Binding a mixed hydrophobic and charged site on an antidote protein

A surface that mixes hydrophobic and charged side chains poses a double problem: a binder must cover the nonpolar parts without leaving buried charges unpaired. Here that surface was a largely helical site on a putative addiction module antidote protein from Pseudomonadota, and the binder was an antibody Fv. All structures and effects on binding were computed, so they are informed estimates and not measurements.

Target sequence: MVKISELKRFDMADHLDSEEAIADYLSMILEEDDPEAFIQALGTVARARSMKEIAEKTGLNRESLYKALSGDSSPRYETIAKVVGALGLKIAIVPQTVH

Starting design: VH: EVQLVQSGAEVKKPGASVKVSCKASGYTFTDYLIYWVRQAPGQGLEWIGEIDPKVGYTNFNEKFKSRATLTVDTSTSTAYLELSSLRSEDTAVYYCARFYNDDYWGQGTLVTVSS VL: DIQMTQSPSSLSASVGDRVTITCKASQNVFFFLAWFQQKPGKAPKGLIRSATTLESGVPSRFSGSGSGTDFTLTISSLQPEDFATYYCQQQETLPFTFGQGTKVEIK

Predicted structure:
């Protein structure tokens, strides 16, 4: 038997624990065609979740992670992919629609 | 159980420096960022900066970047804010905080800058 | 810097009233918004994180809603201990700026 309050509790999950919410945030930033903003956004999510957790999942030391996600850097794609993967996400290439 | 305990009130003259301490207990100090916020009398809250106690990495509000220094001593689980070249408008209560899941705040440290 | 504008700056209310405080960001901060309560002479206390998530120990009469640029803190039935100043803070882009505060006073 499922109570309505139990269903509502499921719907009230923290956005930082929602892969869909994080993906929506990062994807909206990516559409701005601003690589620095995207790196900053990854840093925002990583700090909000836990820099410790992201470092552990990526295998990067924490200092390297901070430097890569500073927004002033040009991290390798490998680093970006590892961080995105640690968030439970992946990057997909889709055709660009031209007007 | 999580506590952030700050050093006592300070009175300083313009041009001096102040160093406020924030001792953490009840959790693993190096796992979470420490934030610093201030509040001038009768005013709102102003974010100063943050430090990762594990590696010492910092970010600052640009307004404070040239005068503020954030450090930690992991052996005593203590964070420090040092603010130099003090002015009368730096008179405020200074707070440390830990923002992860639930927020925890220090009790505040009043710094008074007067001639 | 992202400006955070709260409305109203102050209000007077009675115990049992429903209180609504709004916070508007000068640009999209998505769900990266927190609400804090501060009583005179005390440190701020976190109420809401990620726009809608109650912090532990916060009474269920408090709720947060909104995303993007428009956010609301609601107290469904004001209690004597709820008379305080409330602040929002965006946590999306450094520096993490606060709203100017909303003082809730006894009518």
């Amino acid at each position: 038997m499922v109570k309505i309050s139990e269903l509502k509790r499921f719907d009230m999950a923290d956005h930082l624990d929602s892969e869909e919410a994080i993906a929506d945030y990062l994807s909206m930033i990516l559409e701005e065609d601003d690589p620095e903003a995207f790196i900053q956004a990854l840093g925002t999510v990583a700090r909000a979740r836990s820099m410790k957790e992201i470092a552990e999942k990526t295998g990067l030391n924490r200092e390297s992670l901070y430097k890569a996600l500073s927004g002033d850097s040009s991290p390798r794609y490998e680093t970006i992919a590892k961080v995105v993967g640690a968030l439970g996400l992946k990057i997909a290439i889709v055709p660009q629609t031209v007007h | 159980e999580v506590q952030l305990v700050q050093s006592g009130a300070e009175v300083k003259k313009p041009g001096a420096s102040v160093k406020v301490s924030c001792k953490a207990s009840g959790y693993t100090f190096t796992d979470y960022l420490i934030y610093w916020v201030r509040q001038a009398p009768g005013q709102g809250l102003e974010w100063i900066g943050e430090i990762d106690p594990k590696v010492g990495y910092t970010n600052f509000n640009e307004k404070f970047k040239s005068r503020a220094t954030l450090t930690v001593d992991t052996s005593t689980s203590t964070a420090y804010l040092e603010l130099s070249s003090l002015r009368s408008e730096d008179t405020a209560v200074y707070y440390c905080a830990r923002f992860y899941n639930d927020d925890y705040w220090g009790q505040g440290t009043l710094v008074t800058v007067s001639s | 810097d992202i400006q955070m504008t709260q409305s109203p700056s102050s209000l007077s209310a009675s115990v049992g009233d429903r209180v609504t405080i709004t916070c508007k960001a000068s640009q999209n901060v998505f769900f990266f918004l927190a609400w804090f309560q501060q009583k005179p002479g005390k440190a701020p206390k976190g109420l809401i994180r990620s726009a809608t998530t109650l912090e532990s120990g916060v009474p269920s009469r408090f709720s947060g809603s909104g995303s993007g640029t428009d956010f609301t803190l609601t107290i469904s039935s004001l209690q004597p201990e709820d008379f305080a100043t409330y602040y929002c803070q965006q946590q999306e882009t450094l520096p993490f700026t606060f709203g100017q505060g909303t003082k809730v006073e006894i009518k």

Numbering is sequential along each chain. Binder residues are marked VH or VL, and all others belong to the target.

At the start, VL Phe30, Phe31 and Phe32 of CDR-L1 covered a mostly hydrophobic patch around the target's Tyr25, while VL Arg49 paired with Asp14. VH Asp31, Glu50 and Asp52 formed salt bridges with the target's Lys52, Arg47 and Arg62, respectively. Each variant was built on the best design so far and compared with it.

VL F30W/F31V was predicted to be severely damaging. The phenylalanine at VL 30 had rested on Tyr25, Met28 and Ile29, and its neighbour on His15, Leu16 and Ala21. The variant could not be placed reliably on the target. A larger ring beside a shorter, branched side chain may have fitted the patch poorly.

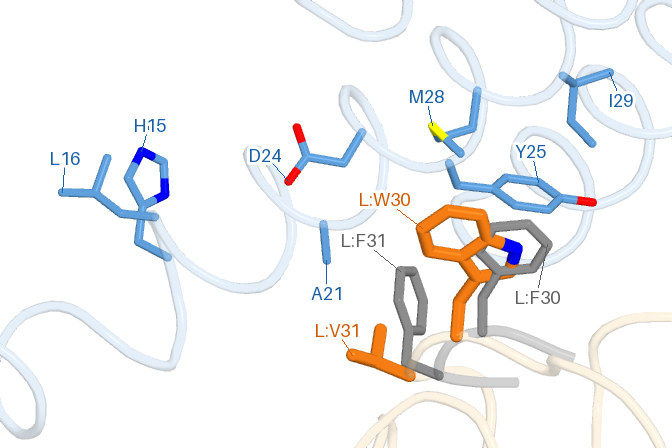
VL F30W/F31V near target His15, Leu16, Tyr25 and Met28, with old side chains gray, new ones orange and target residues blue. Throughout, dashed lines are the polar contacts of just the one model drawn; the text counts only contacts that most of the models share.

VL N28Y/R49L gave a predicted loss. VL Asn28 had only grazed Met28, whereas the tyrosine lay against Leu7 and Phe10 and hydrogen-bonded to the Phe10 backbone. The leucine, however, gave up the Asp14 salt bridge. The binder shifted, and VL Phe31 left His15 and Leu16 for Met12. The new contacts apparently did not repay those lost.

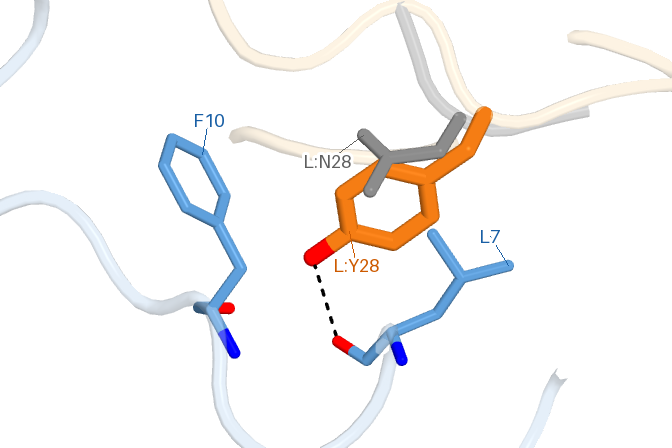
VL N28Y with target Leu7 and Phe10, the old binder superimposed on the new pose.

VH L33R with VL S50N was predicted to impair binding. The arginine kept the leucine's contact with Arg47 and bonded to its backbone, but brought two positive charges together. The asparagine lost the serine's hydrogen bonds to Asp14 and His15. The salt bridges to Arg47 and Asp14 also disappeared, so either mutation could have been responsible.

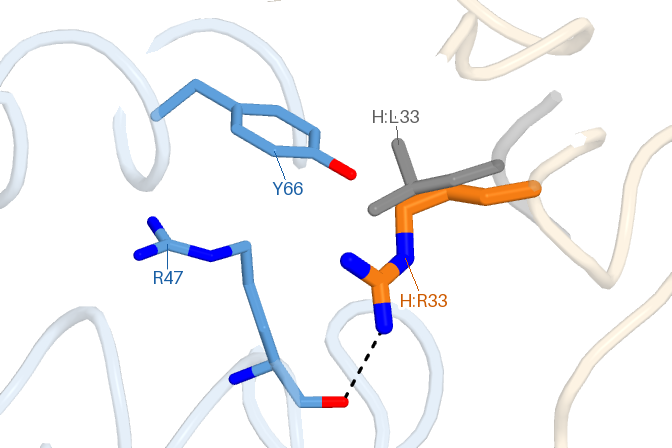
VH L33R with target Arg47 and Tyr66.

With VL F31E/F32M, the modelled interface deteriorated sharply, and no dependable binding mode emerged. VL Phe31 had covered Leu16 and Ala21, and VL Phe32 had lain against Tyr25 and Thr44. A carboxylate is costly to bury on such a surface, and flexible methionine lacks a ring's flat face.

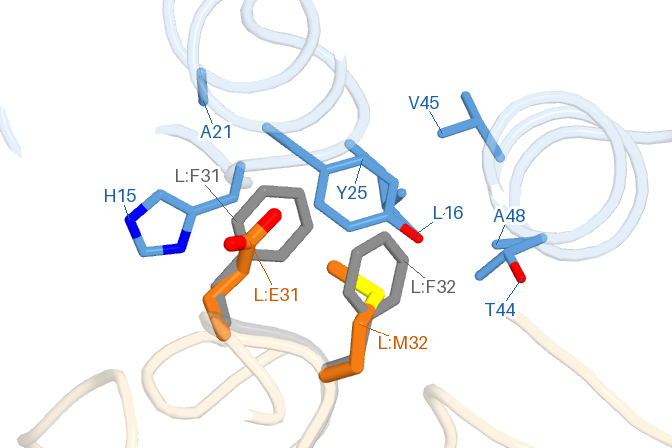
VL F31E/F32M, superimposed on the earlier design's pose, near target Leu16, Ala21, Tyr25 and Thr44.

VH K54E with VL F96W was predicted to be advantageous. The lysine had lain against Arg62, a like charge, and the glutamate kept that contact while adding a salt bridge. At VL 96, both rings merely brushed Arg47. Charge reversal was the likelier source of the gain, although it was not tested alone. Both mutations were carried forward.

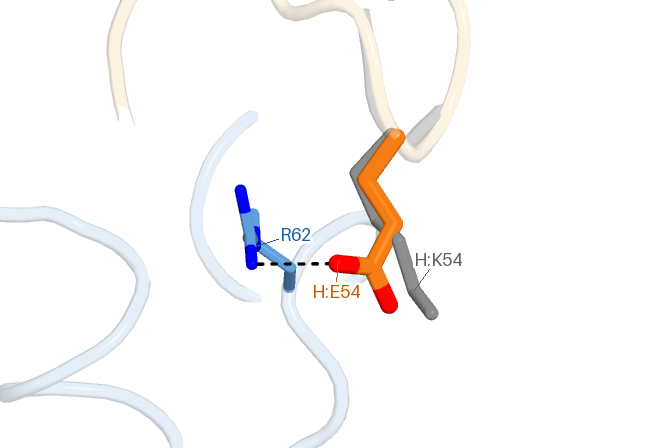
VH K54E with target Arg62.

VL F31H/R49Y was predicted to bind far more weakly, and its position on the target was uncertain. Histidine offered a smaller, more polar ring where phenylalanine had covered Leu16 and Ala21. Tyrosine could not supply the positive charge that had paired with Asp14.

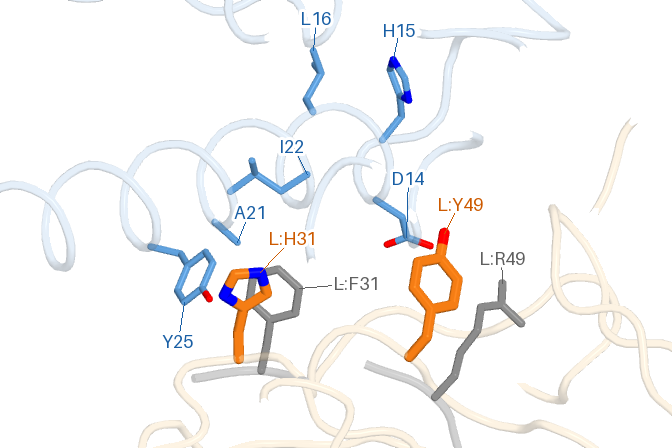
VL F31H/R49Y near target Asp14, His15, Leu16 and Ala21.

VH V55T with VL F32D brought a large predicted loss and no reliable complex. The valine had touched Tyr66, and the phenylalanine Tyr25 and Thr44. Both mutations put polar groups into nonpolar contacts. Aspartate was chemically the harsher change, but the effects could not be separated.

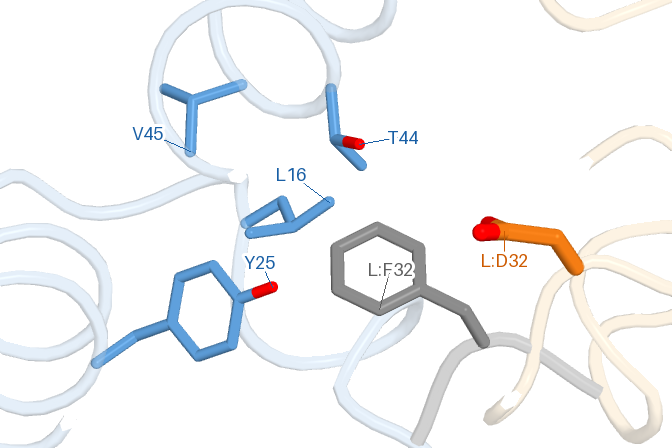
VL F32D near target Leu16, Tyr25, Thr44 and Val45.

VH D31A with VL F30L was predicted to impair binding severely, again without a settled binding mode. Alanine removed a negative charge that had sat against Lys52. Leucine preserved hydrophobicity but may have been too small to span Tyr25, Met28 and Ile29.

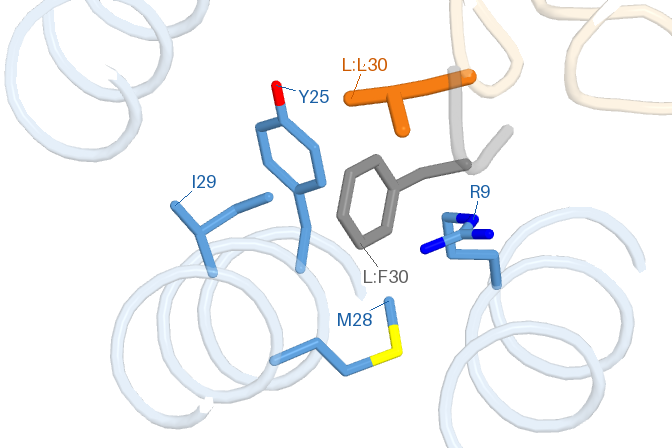
VL F30L near target Tyr25, Met28 and Ile29.

VL T52I/L94Y was predicted to be very damaging. The isoleucine lost the threonine's marginal contact with His15. The tyrosine lay against Arg47, as the leucine had, and added a hydrogen bond. Yet VH Glu50 lost its salt bridge to that arginine, and VL Phe31 left His15 and Leu16 while gaining Ile22. The added bond seems to have been a poor trade.

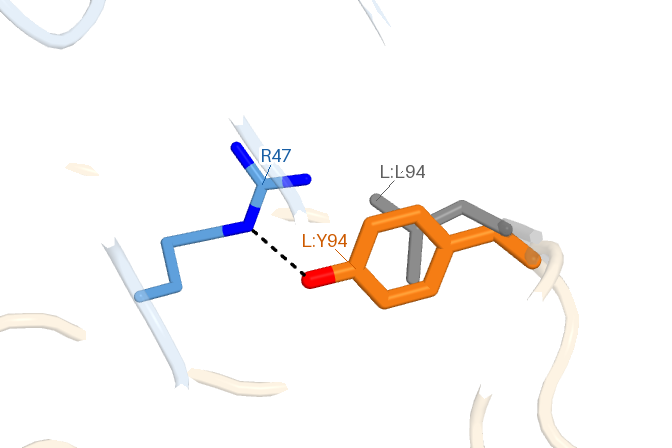
VL L94Y with target Arg47.

The modelled interface also deteriorated greatly with VL F32L/R49K, which could not be positioned with confidence. Both mutations look conservative, but leucine lacks the ring that had met Tyr25, and lysine lacks the broad guanidinium group that had paired with Asp14. Either difference may have mattered.

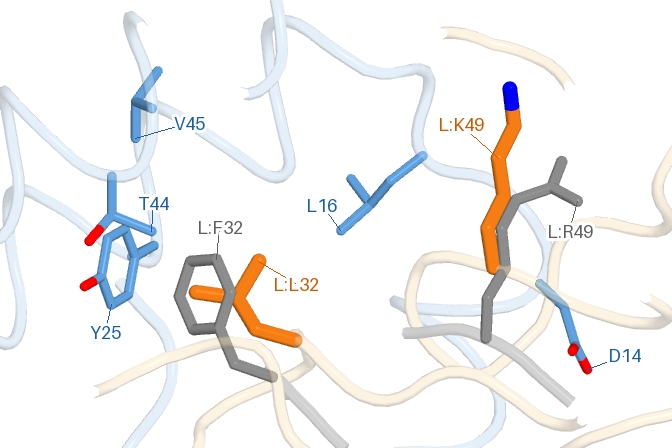
VL F32L/R49K near target Asp14, Leu16, Tyr25 and Thr44.

VH E50D with VL L94W gave a large predicted loss. Both original residues had engaged Arg47. Aspartate, one methylene shorter than glutamate, lost the salt bridge, presumably for lack of reach. Tryptophan, despite its size, made only glancing contact where leucine had fitted closely.

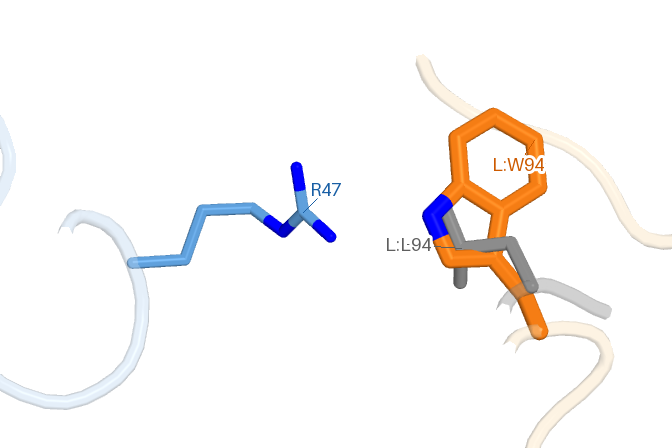
VL L94W with target Arg47.

VH L33F with VL L94E was predicted to bind much more weakly. Both leucines had flanked Arg47, and the variant yielded no trustworthy structure of the complex. Glutamate near arginine looks attractive, but the ring may have crowded the site, or the new acid may have repelled VH Glu50.

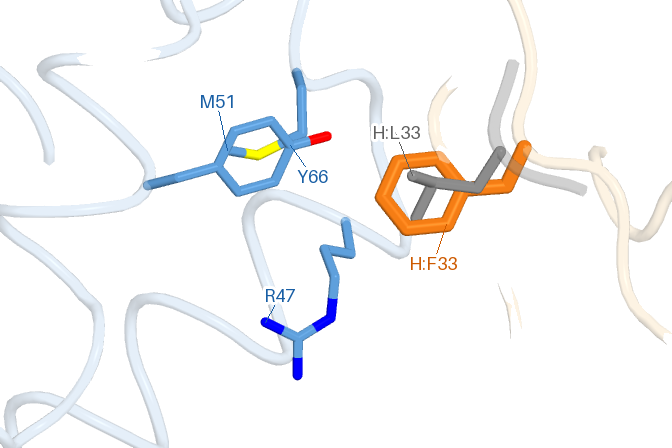
VH L33F near target Arg47, Met51 and Tyr66.

VH F99Y/Y100P, in CDR-H3, was predicted to improve binding greatly. The phenylalanine had made no lasting contact, whereas the new tyrosine settled against Arg47 and Ala48. At VH 100, contact moved from the target's Arg49 and Ser50 to Ala48 and Ser50. Proline restricts the backbone and may have shaped the loop to present the tyrosine, though neither mutation was tested alone. Both were carried forward.

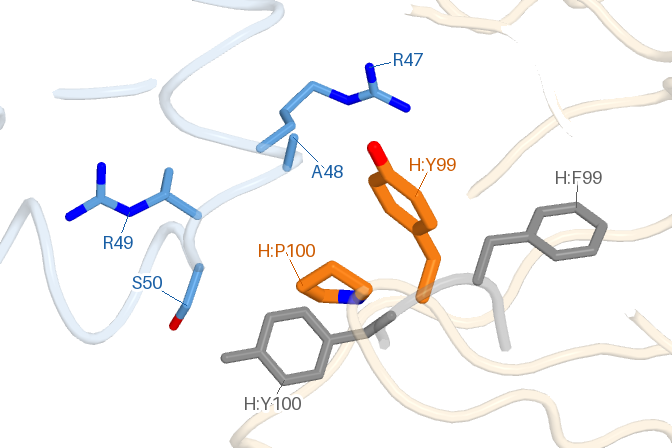
VH F99Y/Y100P with target Arg47, Ala48, Arg49 and Ser50.

VH D31G/D52T was predicted to be highly damaging. Glycine lost the salt bridge to Lys52. Threonine still touched Tyr66, but lacked the aspartate's hydrogen bond to it and salt bridge to Arg62. VH Glu54, whose own bridge to Arg62 had lapsed in the best design so far, regained it, evidently without making up the difference.

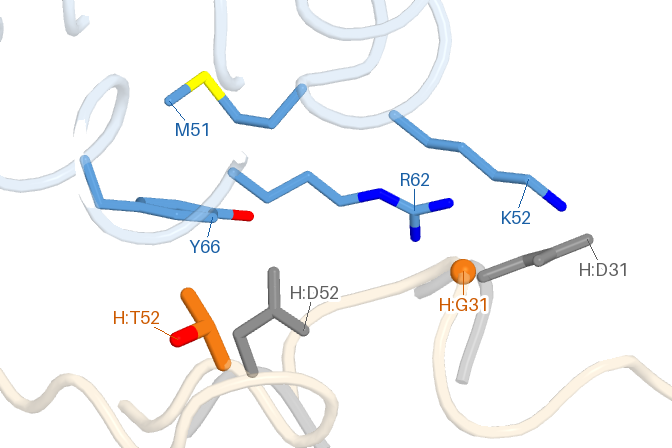
VH D31G/D52T with target Lys52, Arg62 and Tyr66.

VL F30L/W96Q produced a large predicted loss. Leucine retained Tyr25 but no longer reached Met28 or Ile29, while glutamine, like tryptophan, only skimmed Arg47. VL Arg49 and Ser50 also lost their bonds to Asp14. This second loss involving F30L suggested that the full ring mattered, although another mutation accompanied it each time.

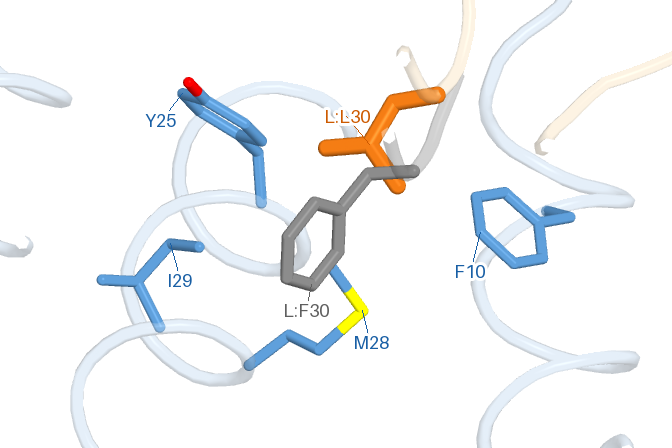
VL F30L with target Tyr25, Met28 and Ile29.

VH D31E/D52L was predicted to bind far more weakly. Glutamate preserved the Lys52 salt bridge. Leucine touched Tyr66 but made no polar bond to it or to Arg62, and VH Thr30 lost its backbone hydrogen bond to Arg62. VH Glu54 again paired with that arginine. Since the charge at VH 31 survived, losing VH Asp52 was the more probable cause.

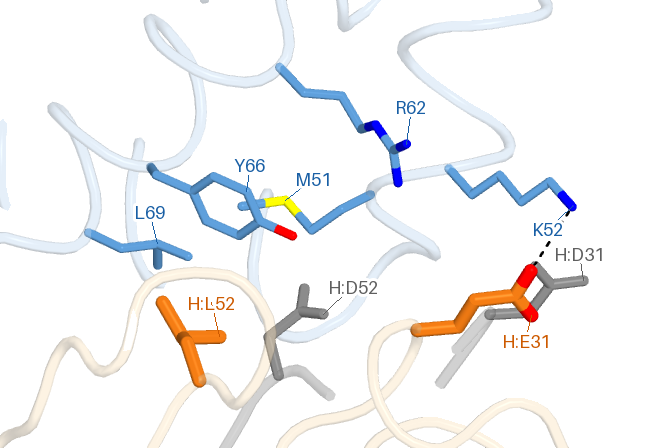
VH D31E/D52L with target Lys52, Arg62 and Tyr66.

VH L33M with VL L94I was predicted to impair binding. Methionine hardly touched Arg47 and Tyr66, much like the leucine in the best design so far. Isoleucine loosened the contact with Arg47, and VL Phe32 lost a contact with Leu16. Branching nearer the backbone may have suited VL 94 less well.

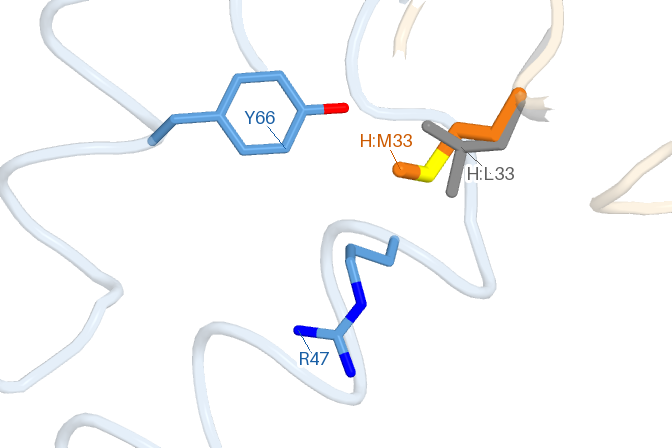
VH L33M with target Arg47 and Tyr66.

The best design overall carried VH K54E/F99Y/Y100P and VL F96W. It had a confidently modelled interface and was predicted to bind far more tightly than the starting design.

Final design: VH: EVQLVQSGAEVKKPGASVKVSCKASGYTFTDYLIYWVRQAPGQGLEWIGEIDPEVGYTNFNEKFKSRATLTVDTSTSTAYLELSSLRSEDTAVYYCARYPNDDYWGQGTLVTVSS VL: DIQMTQSPSSLSASVGDRVTITCKASQNVFFFLAWFQQKPGKAPKGLIRSATTLESGVPSRFSGSGSGTDFTLTISSLQPEDFATYYCQQQETLPWTFGQGTKVEIK

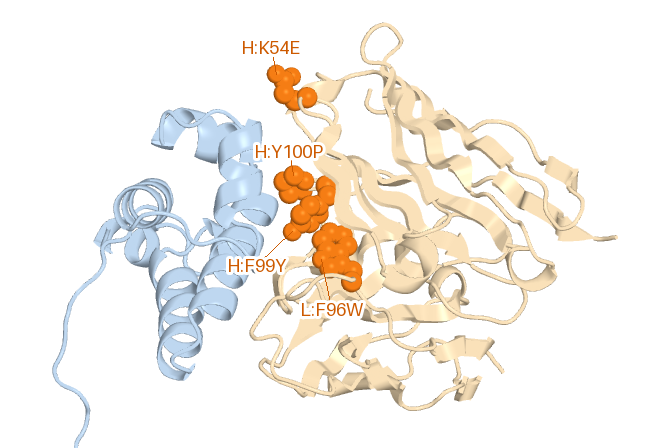
The final complex, with the target pale blue, the binder pale orange and side chains that differ from the start as orange spheres.

Because mutations came in pairs, preferences at single positions remain inferences. On the hydrophobic patch from the target's Leu16 to Ile29, the predictions favored phenylalanine at VL 30, 31 and 32, with VL Glu92 hydrogen-bonding to Tyr25. At its edge, Asp14 was best served by VL Arg49 and Ser50.

On the basic side, they favored acids: VH Asp31 for Lys52, VH Glu50 for Arg47, and VH Asp52 and Glu54 around Arg62, with VH Val55 and Tyr57 covering Tyr66. Around Arg47 and Ala48, they favored VH Tyr99 together with Pro100, and leucine at VH 33 and VL 94.

The changes to avoid, by these predictions, were replacing the CDR-L1 rings, removing or shortening the side chains that formed salt bridges, placing positive charge beside the target's arginines, and adding bulk at VH 33 or VL 94.